Engineer: The target is a bacterial universal stress protein: MFTNDVSYTNILCPVDFSETSRKAFYRAVGYARLFGAKLTILHVREGGPPSSVDDVEEDHNELTRLEEGLVRRLDELEEDGKVSREERDRMFLEIRGGKPWLEILRFATDDAADLIVMGTHGHTGFRHIFMGSQADRVIRRAKCDVLTVKPDNYDPKLDLS

The starting design is a 63-residue minibinder: MEIEIKINFVDDQFKDVKEILKFIEEEGFEFKLDIEMHFNLKPGAQSKSTLDILLTGKKKEEV

Predicted starting complex, target first:
């Protein structure tokens, strides 16, 4: 049997729930299947820590809804034969608060991730700034491989002069 | 003086955690929270959560 030296066992996919991070999610599922790897979806919430009971409850409810949405998407993939129930046993959602680039790097280290699959562009406006600059910092500082996923209509500003 | 409390819970225990937080709030403590959540992404899996509570002071009693 011919084997390739490239192997991943623990894939991390940061998401901000933009269209670009959705594409990165599907790519990460594909790579997790290809390598038989664990897949962790990581969402890092920005904003100050909650300091009231009502704020904590609202955060908990929102995060539960995000989890339910990801489960539904995986249910659809399973129905389409694009993921198995056994592969889903190795798929997780983790939620942290803080600076996204820092928490991504911290989690990657703590969880011993060997591949990060992430988008380089986010939502327009505030979220666009969030993903772009965060991606640059993750790419430069990660000790593991990083695979960047481009949006479908990506137009690189290539200046060769 | 700062006091750190760490609570590990699953989803059906959130109501109990909420009661703990309500008590802390009613006693006039000021606090900061950090929530970490872990979900396995298969149907029927329970979340596992950690709530880290840092008590940073107490509001002055009615002046």
């Amino acid at each position: 049997m011919f084997t390739n030296d490239v192997s991943y066992t623990n894939i991390l996919c940061p998401v901000d729930f933009s269209e670009t991070s959705r594409k990165a999610f599907y790519r990460a599922v594909g790579y997790a299947r290809l390598f038989g790897a664990k897949l962790t979806i990581l969402h890092v919430r920005e904003g100050g820590p909650p300091s009231s009971v009502d704020d904590v409850e609202e955060d908990h409810n929102e995060l539960t809804r995000l989890e339910e949405g990801l489960v539904r998407r995986l249910d659809e993939l399973e129905e389409d034969g694009k993921v198995s129930r056994e592969e889903r046993d190795r798929m997780f959602l983790e939620i942290r608060g803080g600076k996204p680039w820092l928490e991504i790097l911290r989690f990657a280290t703590d969880d011993a991730a060997d591949l990060i699959v992430m988008g380089t562009h986010g939502h327009t406006g505030f979220r666009h700034i969030f993903m772009g600059s965060q991606a640059d910092r993750v790419i430069r500082r990660a000790k593991c491989d990083v695979l960047t996923v481009k949006p479908d209509n990506y137009d690189p500003k290539l200046d060769l002069s | 003086m700062e006091i750190e409390i760490k609570i590990n819970f699953v989803d059906d225990q959130f109501k109990d955690v909420k009661e703990i937080l309500k008590f802390i709030e009613e006693e006039g403590f000021e606090f900061k929270l950090d929530i970490e959540m872990h979900f396995n992404l298969k149907p029927g899996a329970q979340s596992k959560s950690t709530l880290d509570i840092l008590l940073t002071g107490k509001k002055k009693e009615e002046v």

Where do they meet?

Analyst: The binder's second strand pairs with the target's strand around Met91 to Ile95. Its first helix lies against the target helix bearing Val53, Val56, Glu57 and His60. All structures and binding effects here are computed predictions, with no laboratory measurement behind them.

Engineer: Call the best design so far the template. What does the binder variant p.Phe9Pro/p.Lys32Gly do?

Analyst: It is predicted to impair binding. Phe9, in the first strand, only grazes target His60, and Lys32, in the second, brushes target Pro49 and Pro50. The variant has no reliable placement. Proline and glycine both tend to destabilize strands, so the fold may suffer.

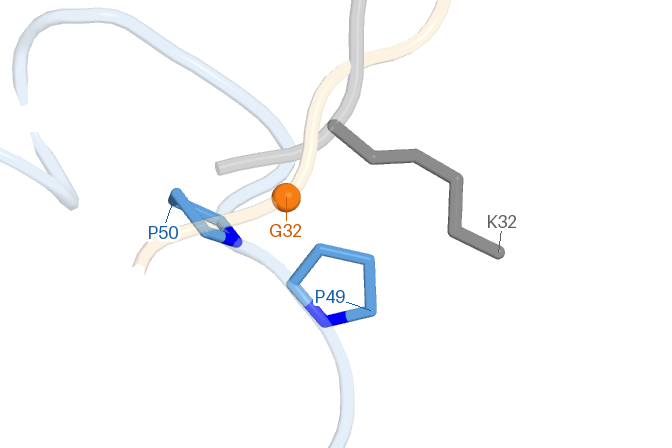
Binder p.Lys32Gly near target Pro49 and Pro50, with the old side chain gray, the new one orange and target residues blue. Dashes in these pictures mark polar contacts in a single prediction; the text goes by what most predictions agree on, which may be fewer bonds.

Engineer: And p.Lys32Glu/p.Leu41Ile?

Analyst: That is inferior by the score, with an uncertain pose. The template's loop residue Leu41 nestles against target Leu74, Met91, Phe92 and Leu93, while its backbone bonds to Arg88 and Met91. Isoleucine branches nearer the backbone and may fit poorly, though the charge reversal at 32 could also matter.

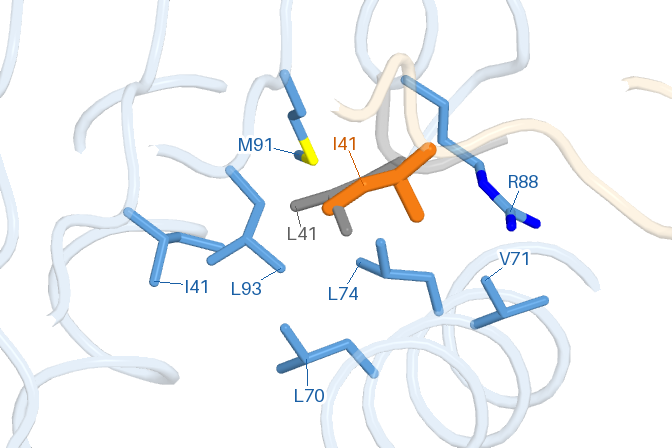
Binder p.Leu41Ile among target residues including Leu74, Met91 and Leu93.

Engineer: What about p.Met37Lys/p.Asn40Ile, in the second strand?

Analyst: The pair is predicted to impair binding. Met37 rests on target Leu63 and Ile95, and Asn40 hydrogen-bonds to the backbone of target Asp89. Isoleucine's side chain cannot make that bond, but without a dependable pose the cause stays open.

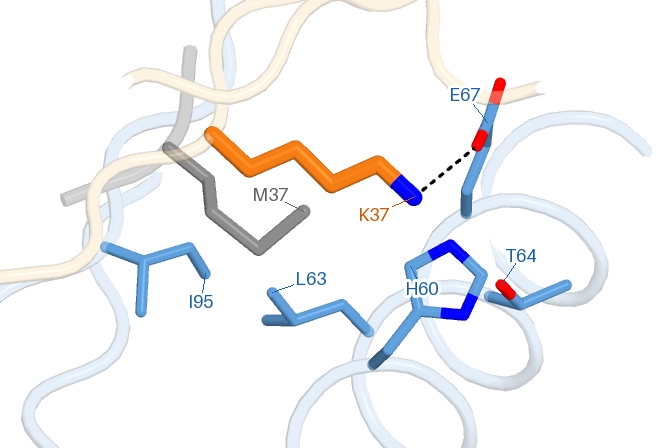
Binder p.Met37Lys near target Leu63, Glu67 and Ile95.

Engineer: How does p.Met37Ile/p.Lys42Arg compare?

Analyst: It is about level by the score, so the template stays. Ile37 keeps methionine's contacts with target Leu63 and Ile95, and Arg42, in the loop, keeps lysine's salt bridge to target Asp89. Similar chemistry does a similar job.

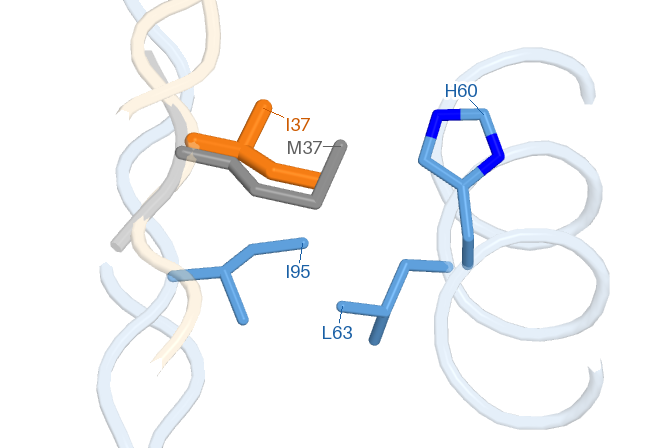
Binder p.Met37Ile beside target His60, Leu63 and Ile95.

Engineer: What happens with p.Phe9Leu/p.Phe31Trp/p.Leu33Arg?

Analyst: The prediction is impaired binding, with no clear docking. In the template's second strand, Phe31 lies against target Ser51 and Ser52, and Leu33 against Pro50 and Val56. Larger side chains might crowd this area, but no substitution is isolated.

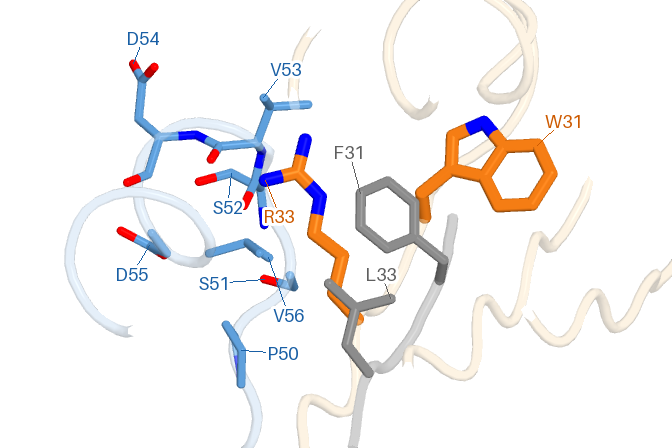
Binder p.Leu33Arg/p.Phe31Trp overlaid on the template's pose, near target Pro50, Ser51, Ser52 and Val56.

Engineer: And p.Met37Lys/p.Asn40Leu?

Analyst: This variant is inferior by the score and cannot be placed reliably. Like the earlier Lys37 variant, it also removes the Asn40 amide that bonds to target Asp89, so the effects of gaining lysine and losing asparagine remain entangled.

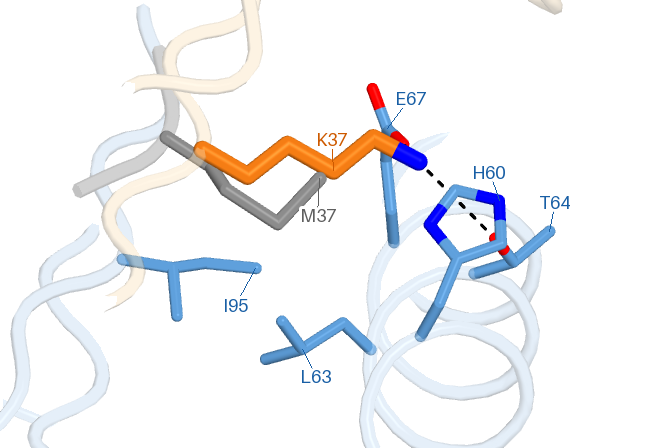
Binder p.Met37Lys with target His60, Leu63, Thr64, Glu67 and Ile95.

Engineer: In the first helix, what does p.Lys18Arg/p.Leu21His do?

Analyst: It is predicted to impair binding. Lys18 forms a salt bridge with target Glu57, and Leu21 touches target Val56. The new pose is unresolved. Since arginine keeps the charge, polar histidine against valine seems the likelier problem.

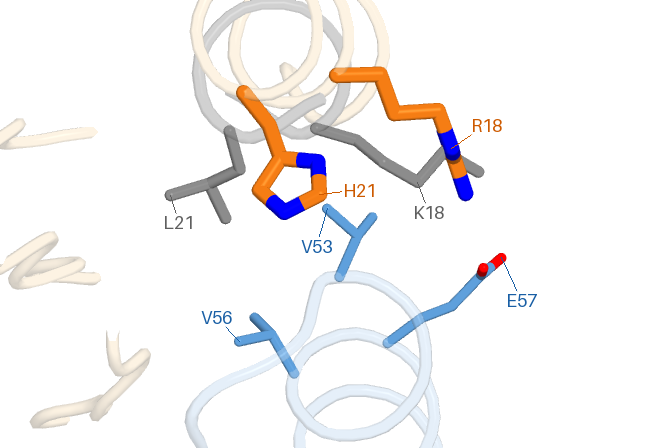
Binder p.Lys18Arg/p.Leu21His overlaid on the template's pose, beside target Val53, Val56 and Glu57.

Engineer: How about p.Glu36Ser/p.Lys42Arg?

Analyst: Predicted binding is essentially unchanged. Ser36 loses glutamate's salt bridge to target Arg96, and Arg42 now only skims target Arg88 and Asp89. Binder Ile35 gains contact with target His60, while binder His38 loses some with Glu94. Neither salt bridge appears essential.

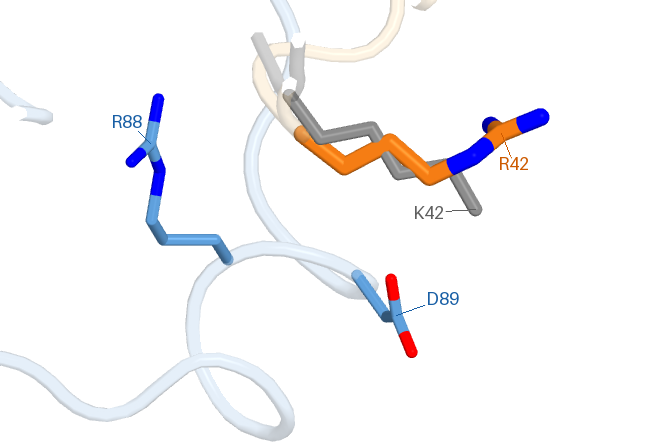
Binder p.Lys42Arg near target Arg88 and Asp89.

Engineer: And p.Phe14Pro/p.Asp34Glu?

Analyst: The score rates it inferior, and its position is uncertain. Phe14 covers target Val56, Glu57 and His60, whereas Asp34, in the second strand, hardly reaches target Gly97. Proline removes the aromatic ring and plausibly distorts the first helix.

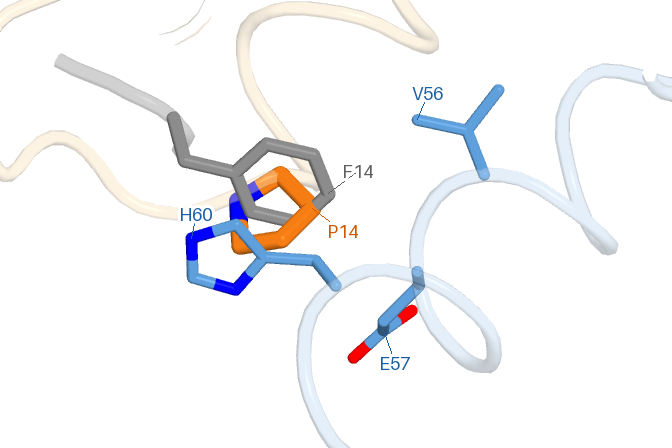
Binder p.Phe14Pro facing target Val56, Glu57 and His60.

Engineer: What comes of p.Glu25Ala/p.Leu41Tyr?

Analyst: It is predicted to impair binding, leaving no trustworthy pose. Alanine shortens the helix side chain that touches target Val53. Tyrosine may be too bulky for the pocket by target Leu74 and Leu93. Both replacements of Leu41 suggest a shape preference, though neither comes alone.

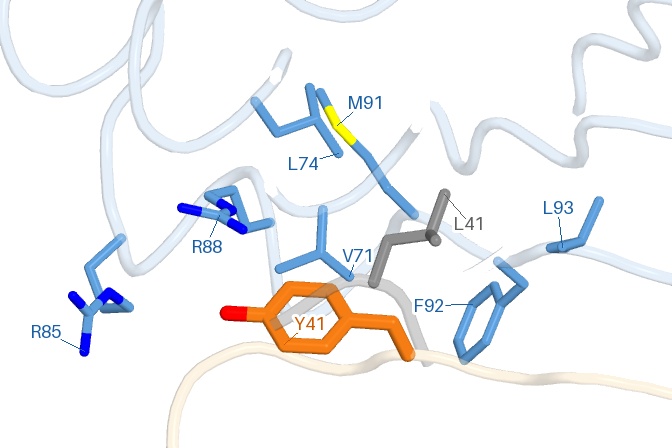
Binder p.Leu41Tyr overlaid on the template's pose, among target Leu74, Met91, Phe92 and Leu93.

Engineer: What about p.Phe14Leu/p.Met37Arg/p.Phe39Lys?

Analyst: It is far superior by the score and becomes the template. Arg37 retains methionine's contacts with target Leu63 and Ile95, adding hydrogen bonds to His60 and Thr64 and a salt bridge to Glu67. Nearby in the strand, Lys39 also pairs with target Glu67, which phenylalanine merely touched. Both keep their backbone bonds to the target strand.

Leu14 still meets target Glu57 and His60 but leaves Val56. Binder Asp11 gains contact with His60, and binder Lys42 loses its bridge to Asp89. Placing positive charges around Glu67 probably helps, although the three substitutions share the credit.

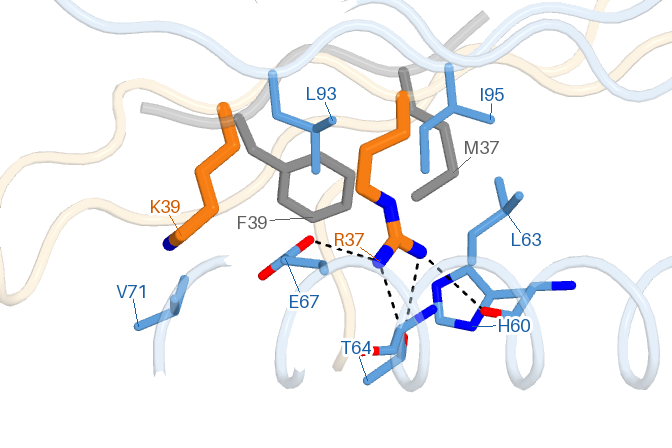
Binder p.Met37Arg/p.Phe39Lys with target His60, Leu63, Thr64, Glu67 and Ile95.

Engineer: From that template, what does p.Lys18Tyr/p.Arg37Leu do?

Analyst: It is predicted to impair binding severely, and the pose becomes unreliable. Tyrosine lacks Lys18's charge for target Glu57, and leucine cannot reproduce Arg37's polar bonds to target His60, Thr64 and Glu67. Either loss could contribute.

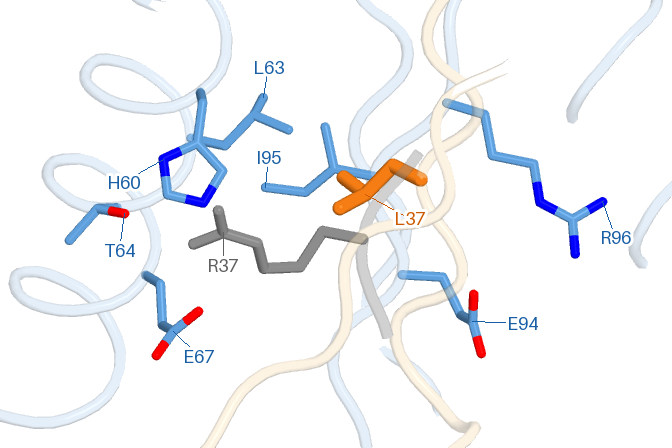
Binder p.Arg37Leu overlaid on the template's pose, near target His60, Thr64, Glu67 and Ile95.

Engineer: And p.Leu33Asn/p.Lys42Tyr?

Analyst: This pair is predicted to improve binding and is carried forward. Leu33 touches target Pro50 and Ser51 in the template, whereas Asn33 bonds to Pro50's backbone through both main chain and side chain. Tyr42 extends lysine's contact with target Asp89 to Arg85 and makes a backbone bond with Arg88. Binder Arg37 loses its bond to His60's backbone, but both ends of the strand may be better secured.

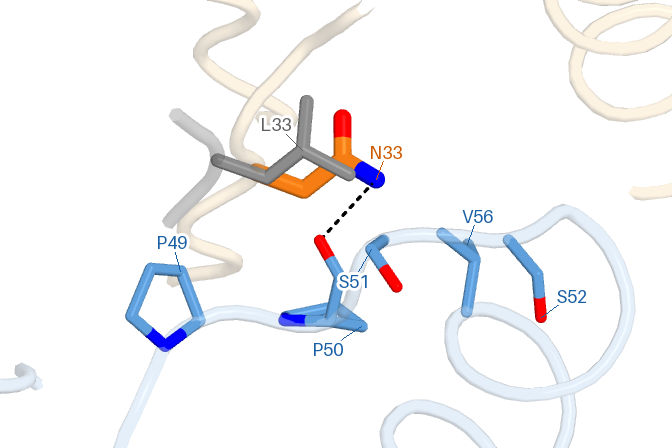
Binder p.Leu33Asn near target Pro49, Pro50, Ser51 and Val56.

Engineer: How does p.Asp11Leu/p.Leu14Phe fare?

Analyst: By the score it is far inferior, with no dependable placement. In the first helix, Asp11 hydrogen-bonds to target His60, which Leu14 also touches. Leucine at 11 forfeits that bond. Phenylalanine is tolerated at 14 in the starting design, but might crowd the revised interface.

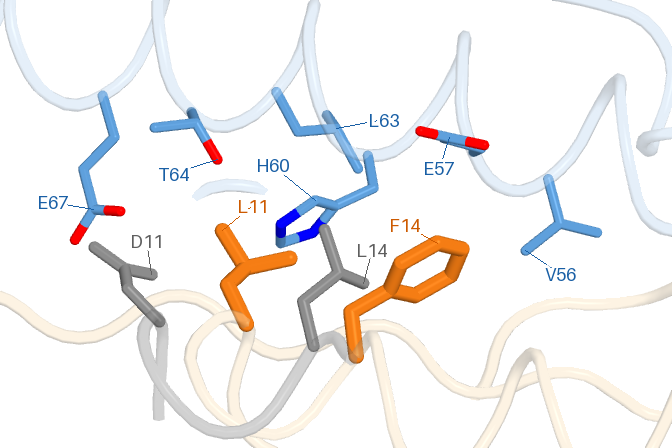
Binder p.Leu14Phe/p.Asp11Leu near target Glu57, His60 and Glu67.

Engineer: What about p.Phe9Tyr/p.Asn33Ala?

Analyst: It is superior by the score and becomes the template. Tyr9 keeps phenylalanine's contact with target His60 and adds a hydrogen bond, while binder Asp11 loses contact there. Ala33 retains only the main-chain bond to target Pro50, so asparagine's side chain seems dispensable. Binder Glu25 also gains a bond to target Val53's backbone, and binder Asp34 meets Pro49. Tyrosine's hydroxyl is a plausible contributor, but is not isolated.

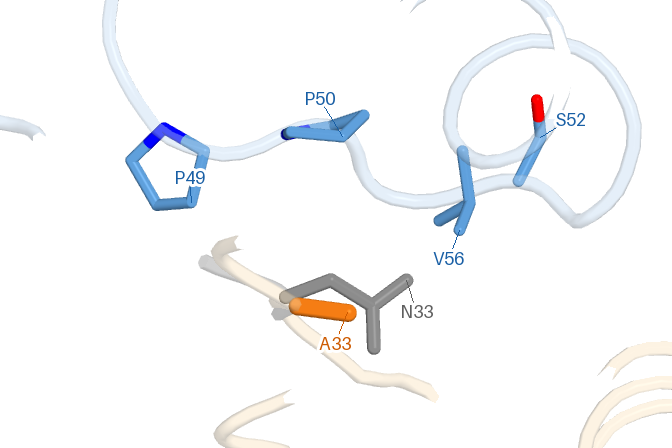
Binder p.Asn33Ala beside target Pro49, Pro50, Ser52 and Val56.

Engineer: And p.Asp34Leu/p.Tyr42Lys?

Analyst: The score is about the same, so the template stands. Leu34 trades aspartate's salt bridge with target Arg45 for contact with Gly97, and binder Ile35 loses its backbone bond to Arg45. Lys42 touches target Arg88 instead of Arg85 and Asp89. These peripheral contacts appear exchangeable.

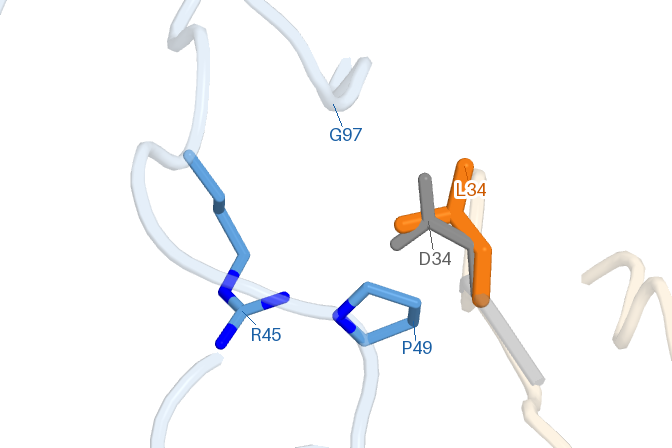
Binder p.Asp34Leu with target Arg45, Pro49 and Gly97.

Engineer: What does p.Asp11Leu/p.Tyr42Lys do?

Analyst: It is predicted to impair binding. Leu11 removes a negative charge near target Glu67 and scarcely reaches His60. Lys42 keeps contact with target Asp89 but loses Arg85. Since Lys42 also occurs in a neutral variant, suspicion falls on Leu11, yet the contacts do not explain why: relieving repulsion should help.

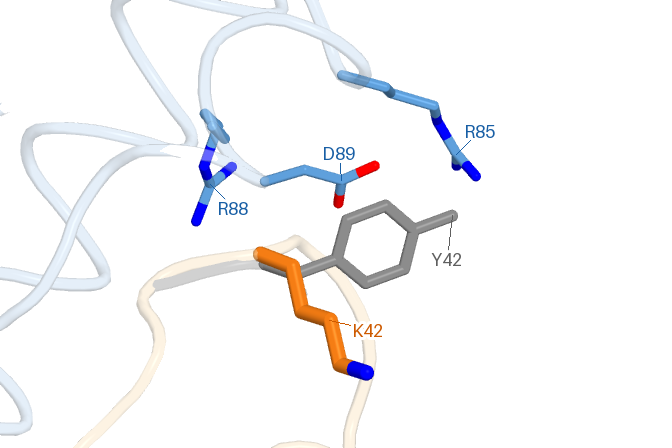
Binder p.Tyr42Lys near target Arg85, Arg88 and Asp89.

Engineer: And p.Phe31Leu/p.Arg37Met/p.Pro43Leu?

Analyst: That variant is far inferior by the score, with an unresolved pose. It replaces the ring against target Ser51 and Ser52, the arginine bonded to His60, Thr64 and Glu67, and the loop proline against Arg85 and Arg88. Losing Arg37's network is a likely cause, though the others may contribute.

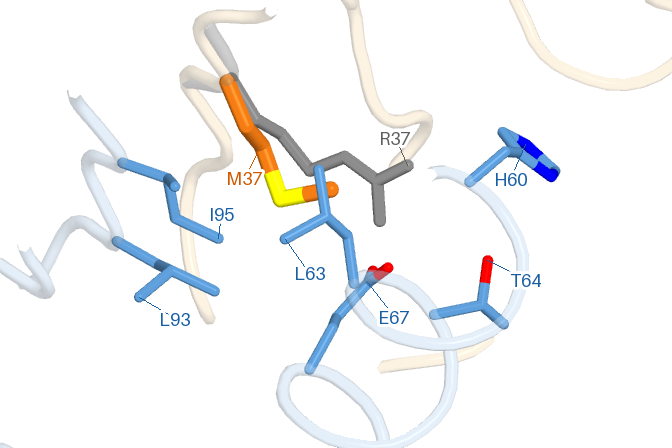
Binder p.Arg37Met among target His60, Leu63, Thr64, Glu67 and Ile95.

Engineer: Which design comes out best overall?

Analyst: The one carrying p.Phe9Tyr/p.Phe14Leu/p.Leu33Ala/p.Met37Arg/p.Phe39Lys/p.Lys42Tyr. It is far superior to the start by the score, with a confidently predicted interface.

Its sequence is: MEIEIKINYVDDQLKDVKEILKFIEEEGFEFKADIERHKNLYPGAQSKSTLDILLTGKKKEEV

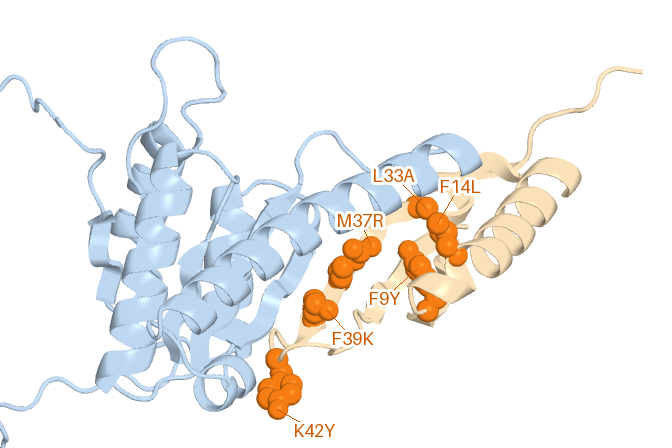
The final complex, with the target pale blue, the binder pale orange and side chains that differ from the start as orange spheres.

Engineer: So what does this target want from a binder?

Analyst: The predictions favor a strand paired with target Met91, Leu93 and Ile95, carrying long, positive side chains toward Glu67. Binder Arg37 suits this mixed surface, combining nonpolar contact with hydrogen bonds, alongside Lys39. They also favor keeping binder Leu41 in its hydrophobic pocket and Asn40 bonding to target Asp89.

Around target His60, the preferred binder set is Tyr9, Asp11 and Leu14, with Lys18 facing target Glu57 and Leu21 against Val53 and Val56. Binder position 33 can be small, and 34, 36 and 42 tolerate some change.

The predictions argue against proline or glycine within the binder's strands, proline in its first helix, reshaping Leu41, and nonpolar replacements for Asp11 or Arg37. Because every variant combines substitutions, each single-position preference remains an inference.